The target is anti-sigma-K factor RskA from Nocardiopsis flavescens.

Target sequence: MVSGALVSVNGRLAAQEARTAEVEELLAAADTNMVSAPLGDGRAAVFASYDRDAAVLVVEGLPAAPAGMVYRMWWVDGGGPRPAGVLEPSGGDRHAGVADAMGAPDQLWVSLEPEGDVSGPGGGELSIDL

Starting antibody Fv, with VH and VL each numbered sequentially: VH: QVQLQESGPGLVAPSQSLSITCTVSGFSLSNFNVNWVRQPPGKGLEWLGMILLKGGTSYNSALKSRLSISKDNSKSQVFLKMNSLHTDDTARYYCAREYLYILNYWGQGTTLTVSS VL: DIVLTQSPASLSASVGETVTITCRASGNEVYYLAWYQQKQGKSPQLLVYYVDTLADGVPSRFSGSGSGTQYSLKINSLQPDDFGSYYCQHGYNYVVTFGGGTKLEIK

This is the structural model for those sequences.
Amino acid sequence: MVSGALVSVNGRLAAQEARTAEVEELLAAADTNMVSAPLGDGRAAVFASYDRDAAVLVVEGLPAAPAGMVYRMWWVDGGGPRPAGVLEPSGGDRHAGVADAMGAPDQLWVSLEPEGDVSGPGGGELSIDL
Amino acid sequence: QVQLQESGPGLVAPSQSLSITCTVSGFSLSNFNVNWVRQPPGKGLEWLGMILLKGGTSYNSALKSRLSISKDNSKSQVFLKMNSLHTDDTARYYCAREYLYILNYWGQGTTLTVSS
Amino acid sequence: DIVLTQSPASLSASVGETVTITCRASGNEVYYLAWYQQKQGKSPQLLVYYVDTLADGVPSRFSGSGSGTQYSLKINSLQPDDFGSYYCQHGYNYVVTFGGGTKLEIK
Repeated sequence: MVSGALVSVNGRLAAQEARTAEVEELLAAADTNMVSAPLGDGRAAVFASYDRDAAVLVVEGLPAAPAGMVYRMWWVDGGGPRPAGVLEPSGGDRHAGVADAMGAPDQLWVSLEPEGDVSGPGGGELSIDL
Repeated sequence: QVQLQESGPGLVAPSQSLSITCTVSGFSLSNFNVNWVRQPPGKGLEWLGMILLKGGTSYNSALKSRLSISKDNSKSQVFLKMNSLHTDDTARYYCAREYLYILNYWGQGTTLTVSS
Repeated sequence: DIVLTQSPASLSASVGETVTITCRASGNEVYYLAWYQQKQGKSPQLLVYYVDTLADGVPSRFSGSGSGTQYSLKINSLQPDDFGSYYCQHGYNYVVTFGGGTKLEIK
């Protein structure tokens, strides 16, 4: 019987490998456009493709999330925030993630949320104009 | 360089209203929240409320009925209004930039005295 | 809402001593615990955030720790500049709460 901890580790490894492929495909898309902006005390780069309906967010200068928390991304338009995925640590104060189901948003928000909670930003949102 | 500066009336009579302005520089009010905190003489810090990126507000539940926070992003200003002042509202009033519940930049504060 | 209870309310100590200030939370969902120093006549300054992360420029003789409902700020080898008031702070779900404060005085 595989323990819950072992299943969780294997699942995360497979997700990381698939996520790497998504990033490479998105960055290689012909219509990918880059927006660079401040994010809190750091900075962010958004590589967005309308054809793929997705973006890659790369952030530098964002402190590591506390245990049990994740940095969650949200697409923001006239209908309010909707979940766009999570950021993963990529060394030091750097984070990266793929934001899916983009549509035509006005902003991308980042907030610190309990792991697994997608009910909405809990406060402390940081924003990037798109 | 991030700066916040409060300005207010200094002295106000009981039952009147308070309006304090927080003028910010070095950051955009569309990217950070701002919190209001007061400190009565010789006492601790008391959180009053916050204003979010899109203008939503949250208030200290004990003071909510008397408080209003607003902002003007184009002027880089945040406003605190408090109605029905009591002498117990005598305090130093601060605005602070909030970054994921971290209040890492504070104004110097402005003192309000409520006295007849 | 989480209530923060600091102890002691006041503390006298000498330069060179080590002191510990505590902050007890009324509930277990304390993710965003910070500590602030306030010197007489000055605005509060951030010392520690996320329980144990030192803010930029804060000397390493300051340290934060804790989990669940119990949190501490430790100051090793007190310097003259360390005397003043200390506040813990929690934030979650659009609410911010401060502890009652601890006044650290020269003995």

All structures and outcomes here come from computation, and no affinity has been measured.

Binding after VH L100->F is predicted to be stronger than that of the starting design. The starting Fv cannot be placed reliably on the target, whereas the variant settles with F100, in CDR-H3, against target Y71, S111, L112, G124 and L126. The ring plausibly helps seat the loop on this largely hydrophobic patch, though there are no leucine contacts to compare. The variant becomes the parent.

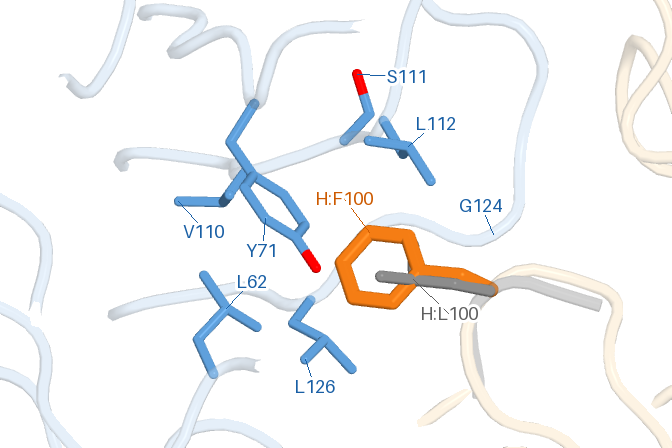
VH L100->F beside target Y71, S111, L112, G124 and L126, with the old side chain in gray, the new one in orange and target residues in blue. Each close-up shows one of several predicted models, with close polar atoms joined by dashes; a bond that most other predictions lack is treated as absent in the text.

The VH R97->Q form is expected to grip the target far less tightly than the parent. R97, at the base of CDR-H3, forms a salt bridge with target D41, and with neutral glutamine the whole pose becomes uncertain. The arginine may matter for countering the acid, for supporting the loop, or both. R97 stays.

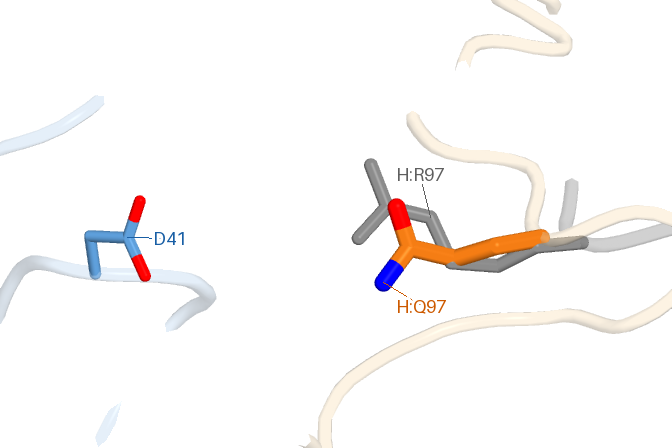
VH R97->Q with target D41.

If VH Y101->R were made, predicted binding would be greatly improved. Y101 in CDR-H3 lies along target G122, G123 and G124, with a hydrogen bond to the G122 backbone. Arginine bonds instead to the backbone of target L112 and G123 and forms a salt bridge with E113, while VL Y94 gains a main-chain bond to target G122. Glycines leave their backbone exposed, so a flexible hydrogen-bond donor probably suits this site better than a bulky ring. R101 is carried forward.

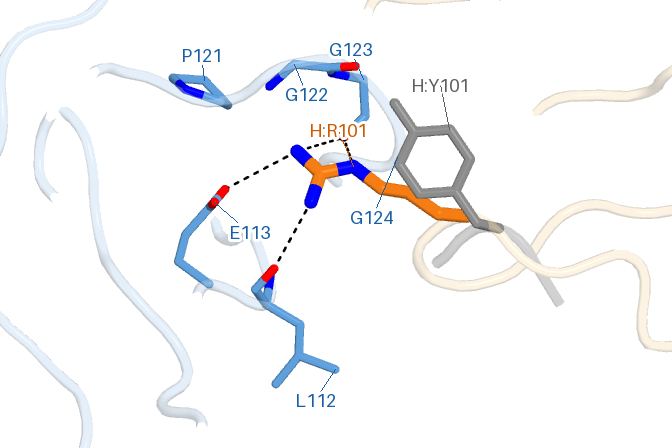
VH Y101->R among target L112, E113, G122, G123 and G124.

Introduced into this parent, VH K54->R is a neutral change for predicted binding. The CDR-H2 lysine pairs with target D129, whereas arginine rests against target Q107 and hydrogen-bonds to it. One polar contact seems to substitute for the other, and the parent keeps K54.

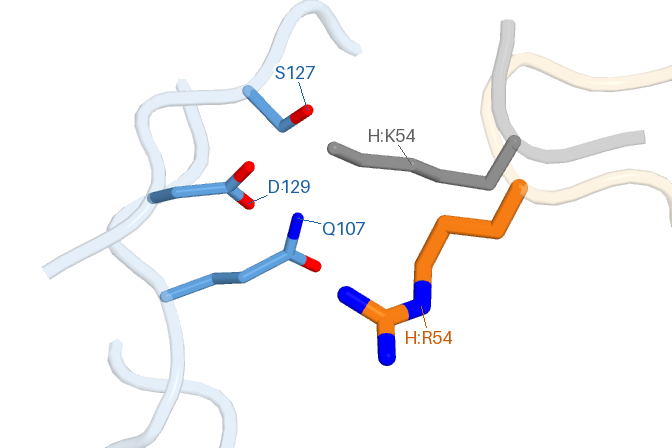
VH K54->R near target Q107 and D129.

Binding after VH N31->Q/F100->L is computed to be stronger. In CDR-H1, N31 only grazes target P38, G40 and L126, while the longer glutamine sits firmly against P38. The restored L100 keeps target Y71 and L126 and adds P63, giving up L62 and V110 to L112. VH Y99 also gains contact with target G40. Leucine thus appears adequate once the pose is established, but the gain cannot be assigned to either replacement. Both enter the parent.

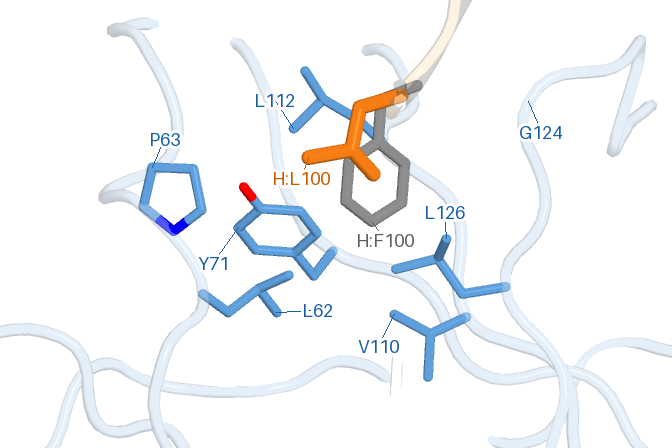
VH F100->L with target L62, P63, Y71, V110, L112 and L126.

The VL Y92->T form is predicted to grip the target about as tightly as the parent. This CDR-L3 tyrosine only brushes target S119 and G122, and threonine brushes G122 alone. A few neighboring contacts shift, but the ring seems to contribute little at this edge of the interface. The replacement is not kept.

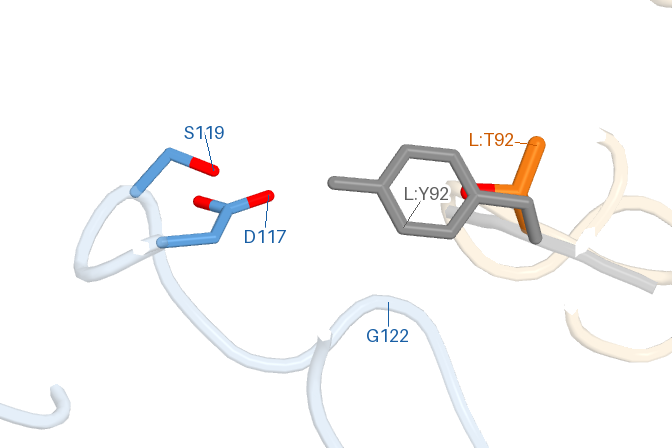
VL Y92->T near target S119 and G122.

If VH F32->Y were made, modelled binding would be essentially untouched. F32 in CDR-H1 covers target G40 and D41. Tyrosine stays against G40 and hydrogen-bonds to D41, and VH Y99 gains a bond to the D41 backbone. However, VH R97 loses its salt bridge and VH L100 leaves target Y71, so gains and losses may cancel. The parent retains F32.

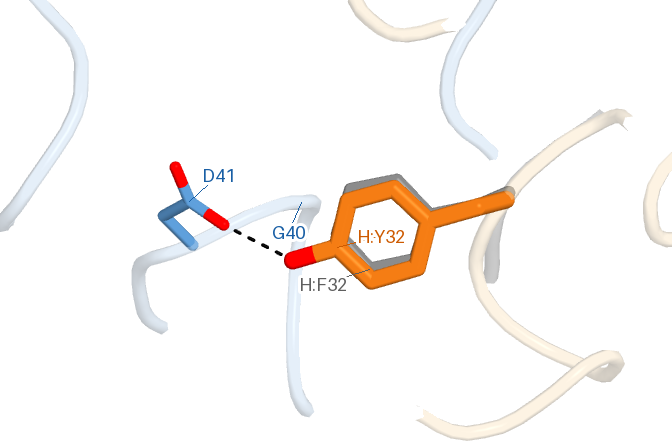
VH F32->Y with target G40 and D41.

Introduced together, VL Y92->K/Y94->F are a setback for predicted binding. Lysine, like the tyrosine before it, makes only glancing contact with target G122. F94, also in CDR-L3, preserves the main-chain bond to G122 and lies against G122 and G123, but loses both its hydrogen bond and its packing with target E125. Since position 92 tolerates threonine, the missing hydroxyl at 94 is the likelier cause, although the lysine may contribute. Neither is adopted.

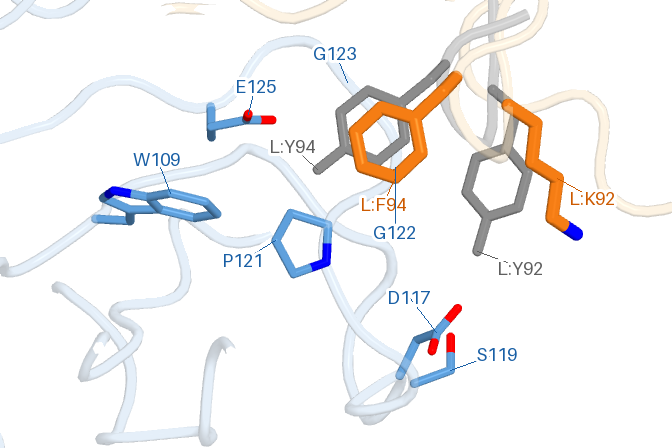
VL Y92->K/Y94->F near target S119, G122, G123 and E125.

Binding after VL Y31->L/Y50->R is expected to be much weaker. Y31 in CDR-L1 rests on target M69 and P114, and Y50 in CDR-L2 on target P66 and L112. Leucine keeps only M69 and arginine only P66, and VH K54 loses its pairing with target D129. Broad aromatic faces probably cover this nonpolar surface better, though the two replacements are not tested separately. Both tyrosines remain.

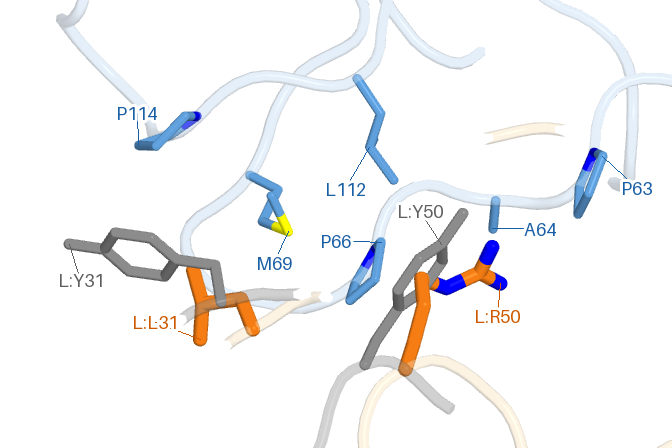
VL Y31->L/Y50->R with target P66, M69, L112 and P114.

The VH N33->D/K54->R form is predicted to grip the target more tightly. Position 33 in CDR-H1 has only a faint contact with target G124 as either residue. R54 leaves the lysine's partner, target D129, to lie against W109 and form a salt bridge with E125, a good match for its flat, charged guanidinium group. Because K54->R alone is neutral in an earlier parent, D33 or the intervening replacements may help position it. The pair joins the parent.

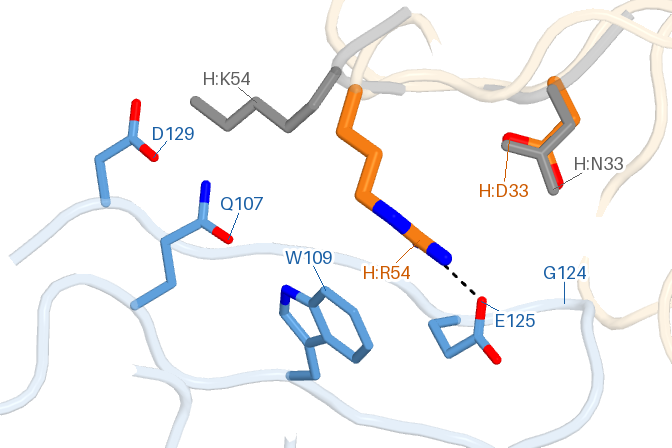
VH N33->D/K54->R with target W109, G124, E125 and D129.

If VH Y99->R were made, predicted binding would be severely compromised. Y99 in CDR-H3 spans target G40, D41 and L126, and arginine trades that packing for a salt bridge to D41. Nearby, VH Q31, F32 and L100 lose contact with target P38, D41 and P63, respectively, and VH D33 ends up close to the like-charged target E125. The ring appears to hold this region together in a way that an added charge cannot. Y99 is retained.

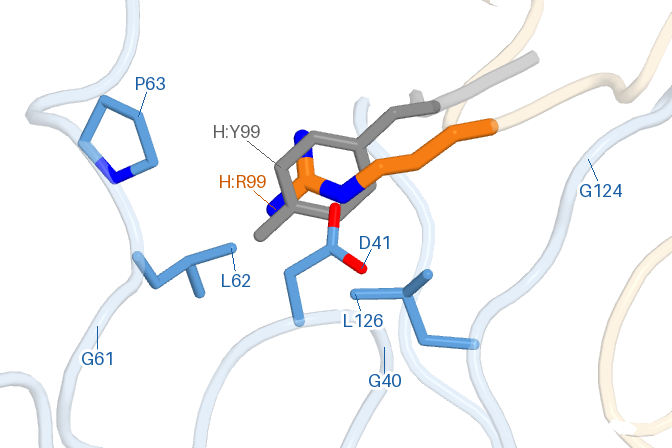
VH Y99->R beside target G40, D41, P63 and L126.

Introduced into the present parent, VH F32->Y is again neutral for computed binding. Where phenylalanine simply lies against target G40 and D41, tyrosine hydrogen-bonds to the backbone of both and to the D41 side chain. The VH R97 salt bridge again disappears, suggesting that the two residues compete for D41 and that this bridge is replaceable. F32 stays.

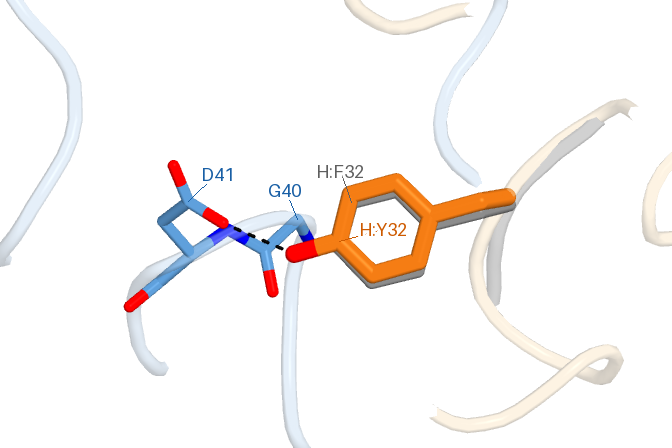
VH F32->Y next to target G40 and D41.

Binding after VH L100->M is predicted to be about the same. Methionine retains target Y71 and L126 and exchanges P63 for V110, S111 and L112, while VH Y99 loses contact with target G40 and L126. The patch seems to accept hydrophobic side chains of several shapes. The parent keeps leucine.

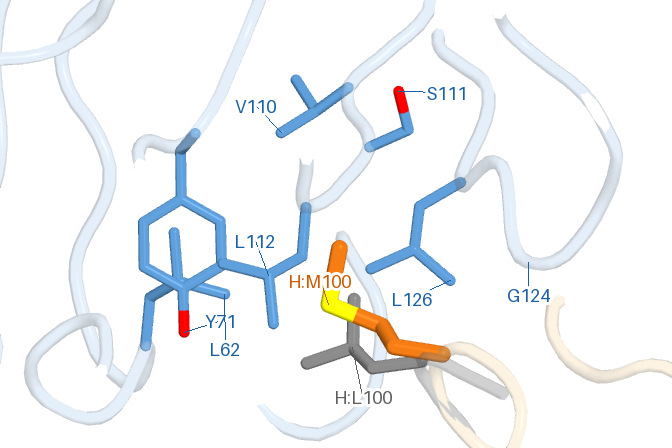
VH L100->M among target Y71, V110, S111, L112 and L126.

The VH R101->Y/VL Y94->N form is expected to grip the target far less tightly. Tyrosine at VH 101 lies along target G122 to G124 and still bonds to the G123 backbone, but the E113 salt bridge is gone. Asparagine at VL 94 only skims G122 and G123, losing the hydrogen bonds to target G122 and E125. Reversing the earlier gain at 101 probably hurts, and the smaller residue at 94 may add to the loss. Both are discarded.

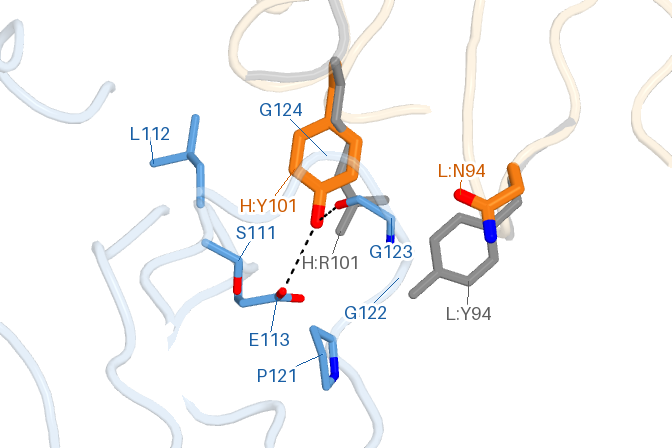
VH R101->Y/VL Y94->N with target E113, G122, G123 and G124.

If VH R101->N were made, predicted binding would be largely untouched. Asparagine keeps the hydrogen bond to the target G123 backbone but forms no salt bridge with E113. VL Y94 loses its hold on target G122, which VL Y92 now contacts. The charge therefore looks dispensable, and arginine's advantage over tyrosine may lie in reaching the backbone without a bulky ring. R101 remains in the parent.

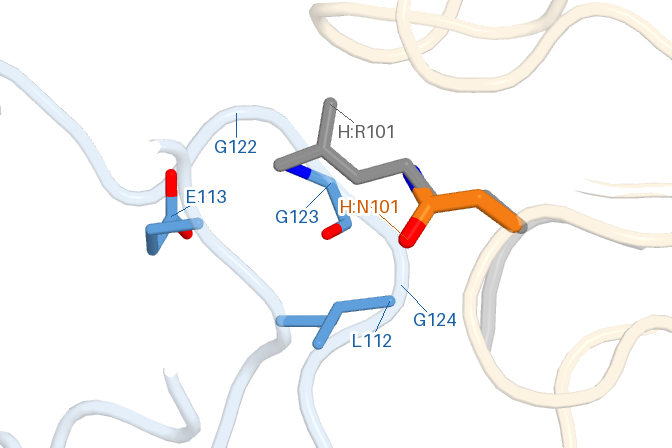
VH R101->N near target E113, G122 and G123.

Introduced together, VH Y99->H/VL N93->S make a neutral change for modelled binding. Histidine preserves the tyrosine's packing against target G40, D41 and L126 and adds hydrogen bonds to D41, which supports the idea that position 99 needs a ring. Serine at VL 93 in CDR-L3 makes the same bond to target G122 as asparagine, as expected for a contact between main chains. The parent is unchanged.

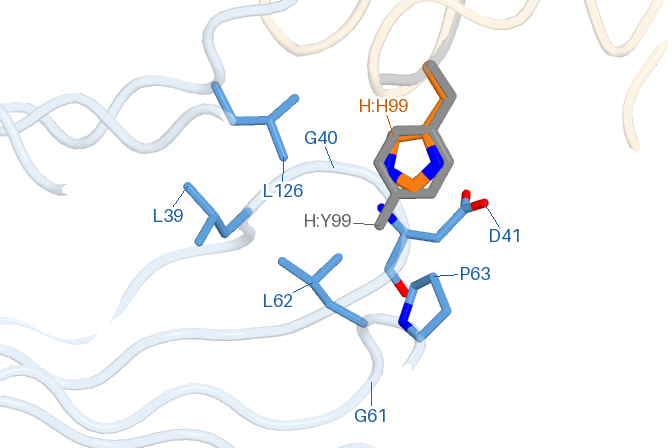
VH Y99->H with target G40, D41 and L126.

Binding after VH D33->K/R101->S is computed to be much weaker. Unlike the peripheral aspartate, K33 reaches target E125 and forms a salt bridge. S101 still touches target G123 but loses the backbone hydrogen bond and the E113 salt bridge, while VL Y94 loses target G122 and VH F32 loses target D41. Serine may be too short to make the bond that asparagine preserves, or K33 may disturb the residues around E125, and this variant cannot separate the two. Neither replacement is kept.

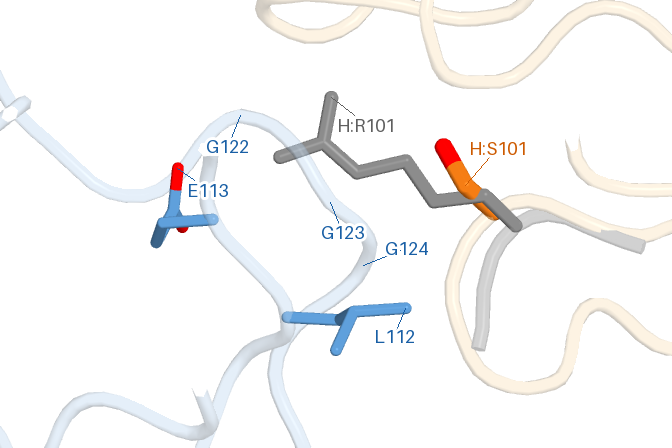
VH R101->S near target E113, G122 and G123.

The best design overall carries VH N31->Q/N33->D/K54->R/Y101->R, with the original leucine at VH 100 and an unchanged VL. It has a confidently modelled interface and is predicted to bind far better than the starting Fv.

Final sequence: VH: QVQLQESGPGLVAPSQSLSITCTVSGFSLSQFDVNWVRQPPGKGLEWLGMILLRGGTSYNSALKSRLSISKDNSKSQVFLKMNSLHTDDTARYYCAREYLRILNYWGQGTTLTVSS VL: DIVLTQSPASLSASVGETVTITCRASGNEVYYLAWYQQKQGKSPQLLVYYVDTLADGVPSRFSGSGSGTQYSLKINSLQPDDFGSYYCQHGYNYVVTFGGGTKLEIK

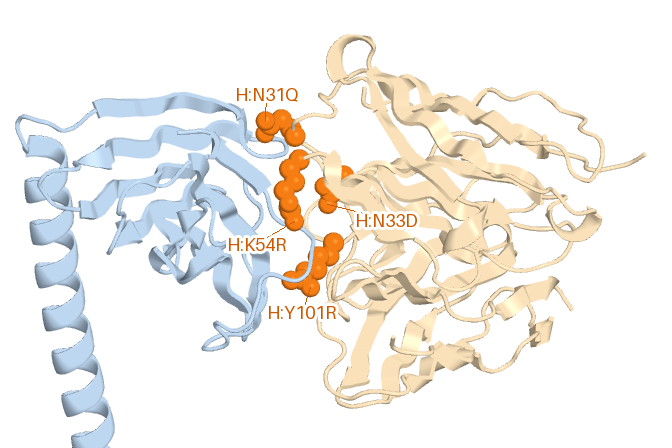
The final complex, with the target in pale blue, the binder in pale orange and side chains that differ from the start as orange spheres.

Against this target, the predictions favor a CDR-H3 that combines packing with backbone recognition. VH 99 suits a ring, tyrosine or histidine, across target G40, D41 and L126. VH 100 suits a hydrophobic side chain against target Y71 and L126, with leucine, methionine and phenylalanine all workable. VH 101 favors a non-aromatic hydrogen-bond donor, arginine or asparagine, that reaches the target G123 backbone. Arginine is preferred at VH 97, beside target D41.

Around that core, the models favor VL tyrosines at 31, 32 and 50 over the nonpolar surface formed by target P66, M69, L112 and P114. The main chain of VL 93 and 94 bonds to target G122, and the Y94 hydroxyl reaches E125. VH Q31 against target P38, and VH R54 against W109 and E125 in the presence of VH D33, belong to favorable pairs whose individual contributions are unresolved. VH 32 accepts phenylalanine or tyrosine, and VL 92 and 93 tolerate small polar residues.

The predictions argue against glutamine at VH 97, arginine at VH 99 and tyrosine at VH 101. They also disfavor VH K33 together with S101, and the paired replacements that remove VL Y31 and Y50 or alter VL Y94. Although the site has several acidic residues, a new salt bridge does not appear to make up for lost ring packing or backbone hydrogen bonds.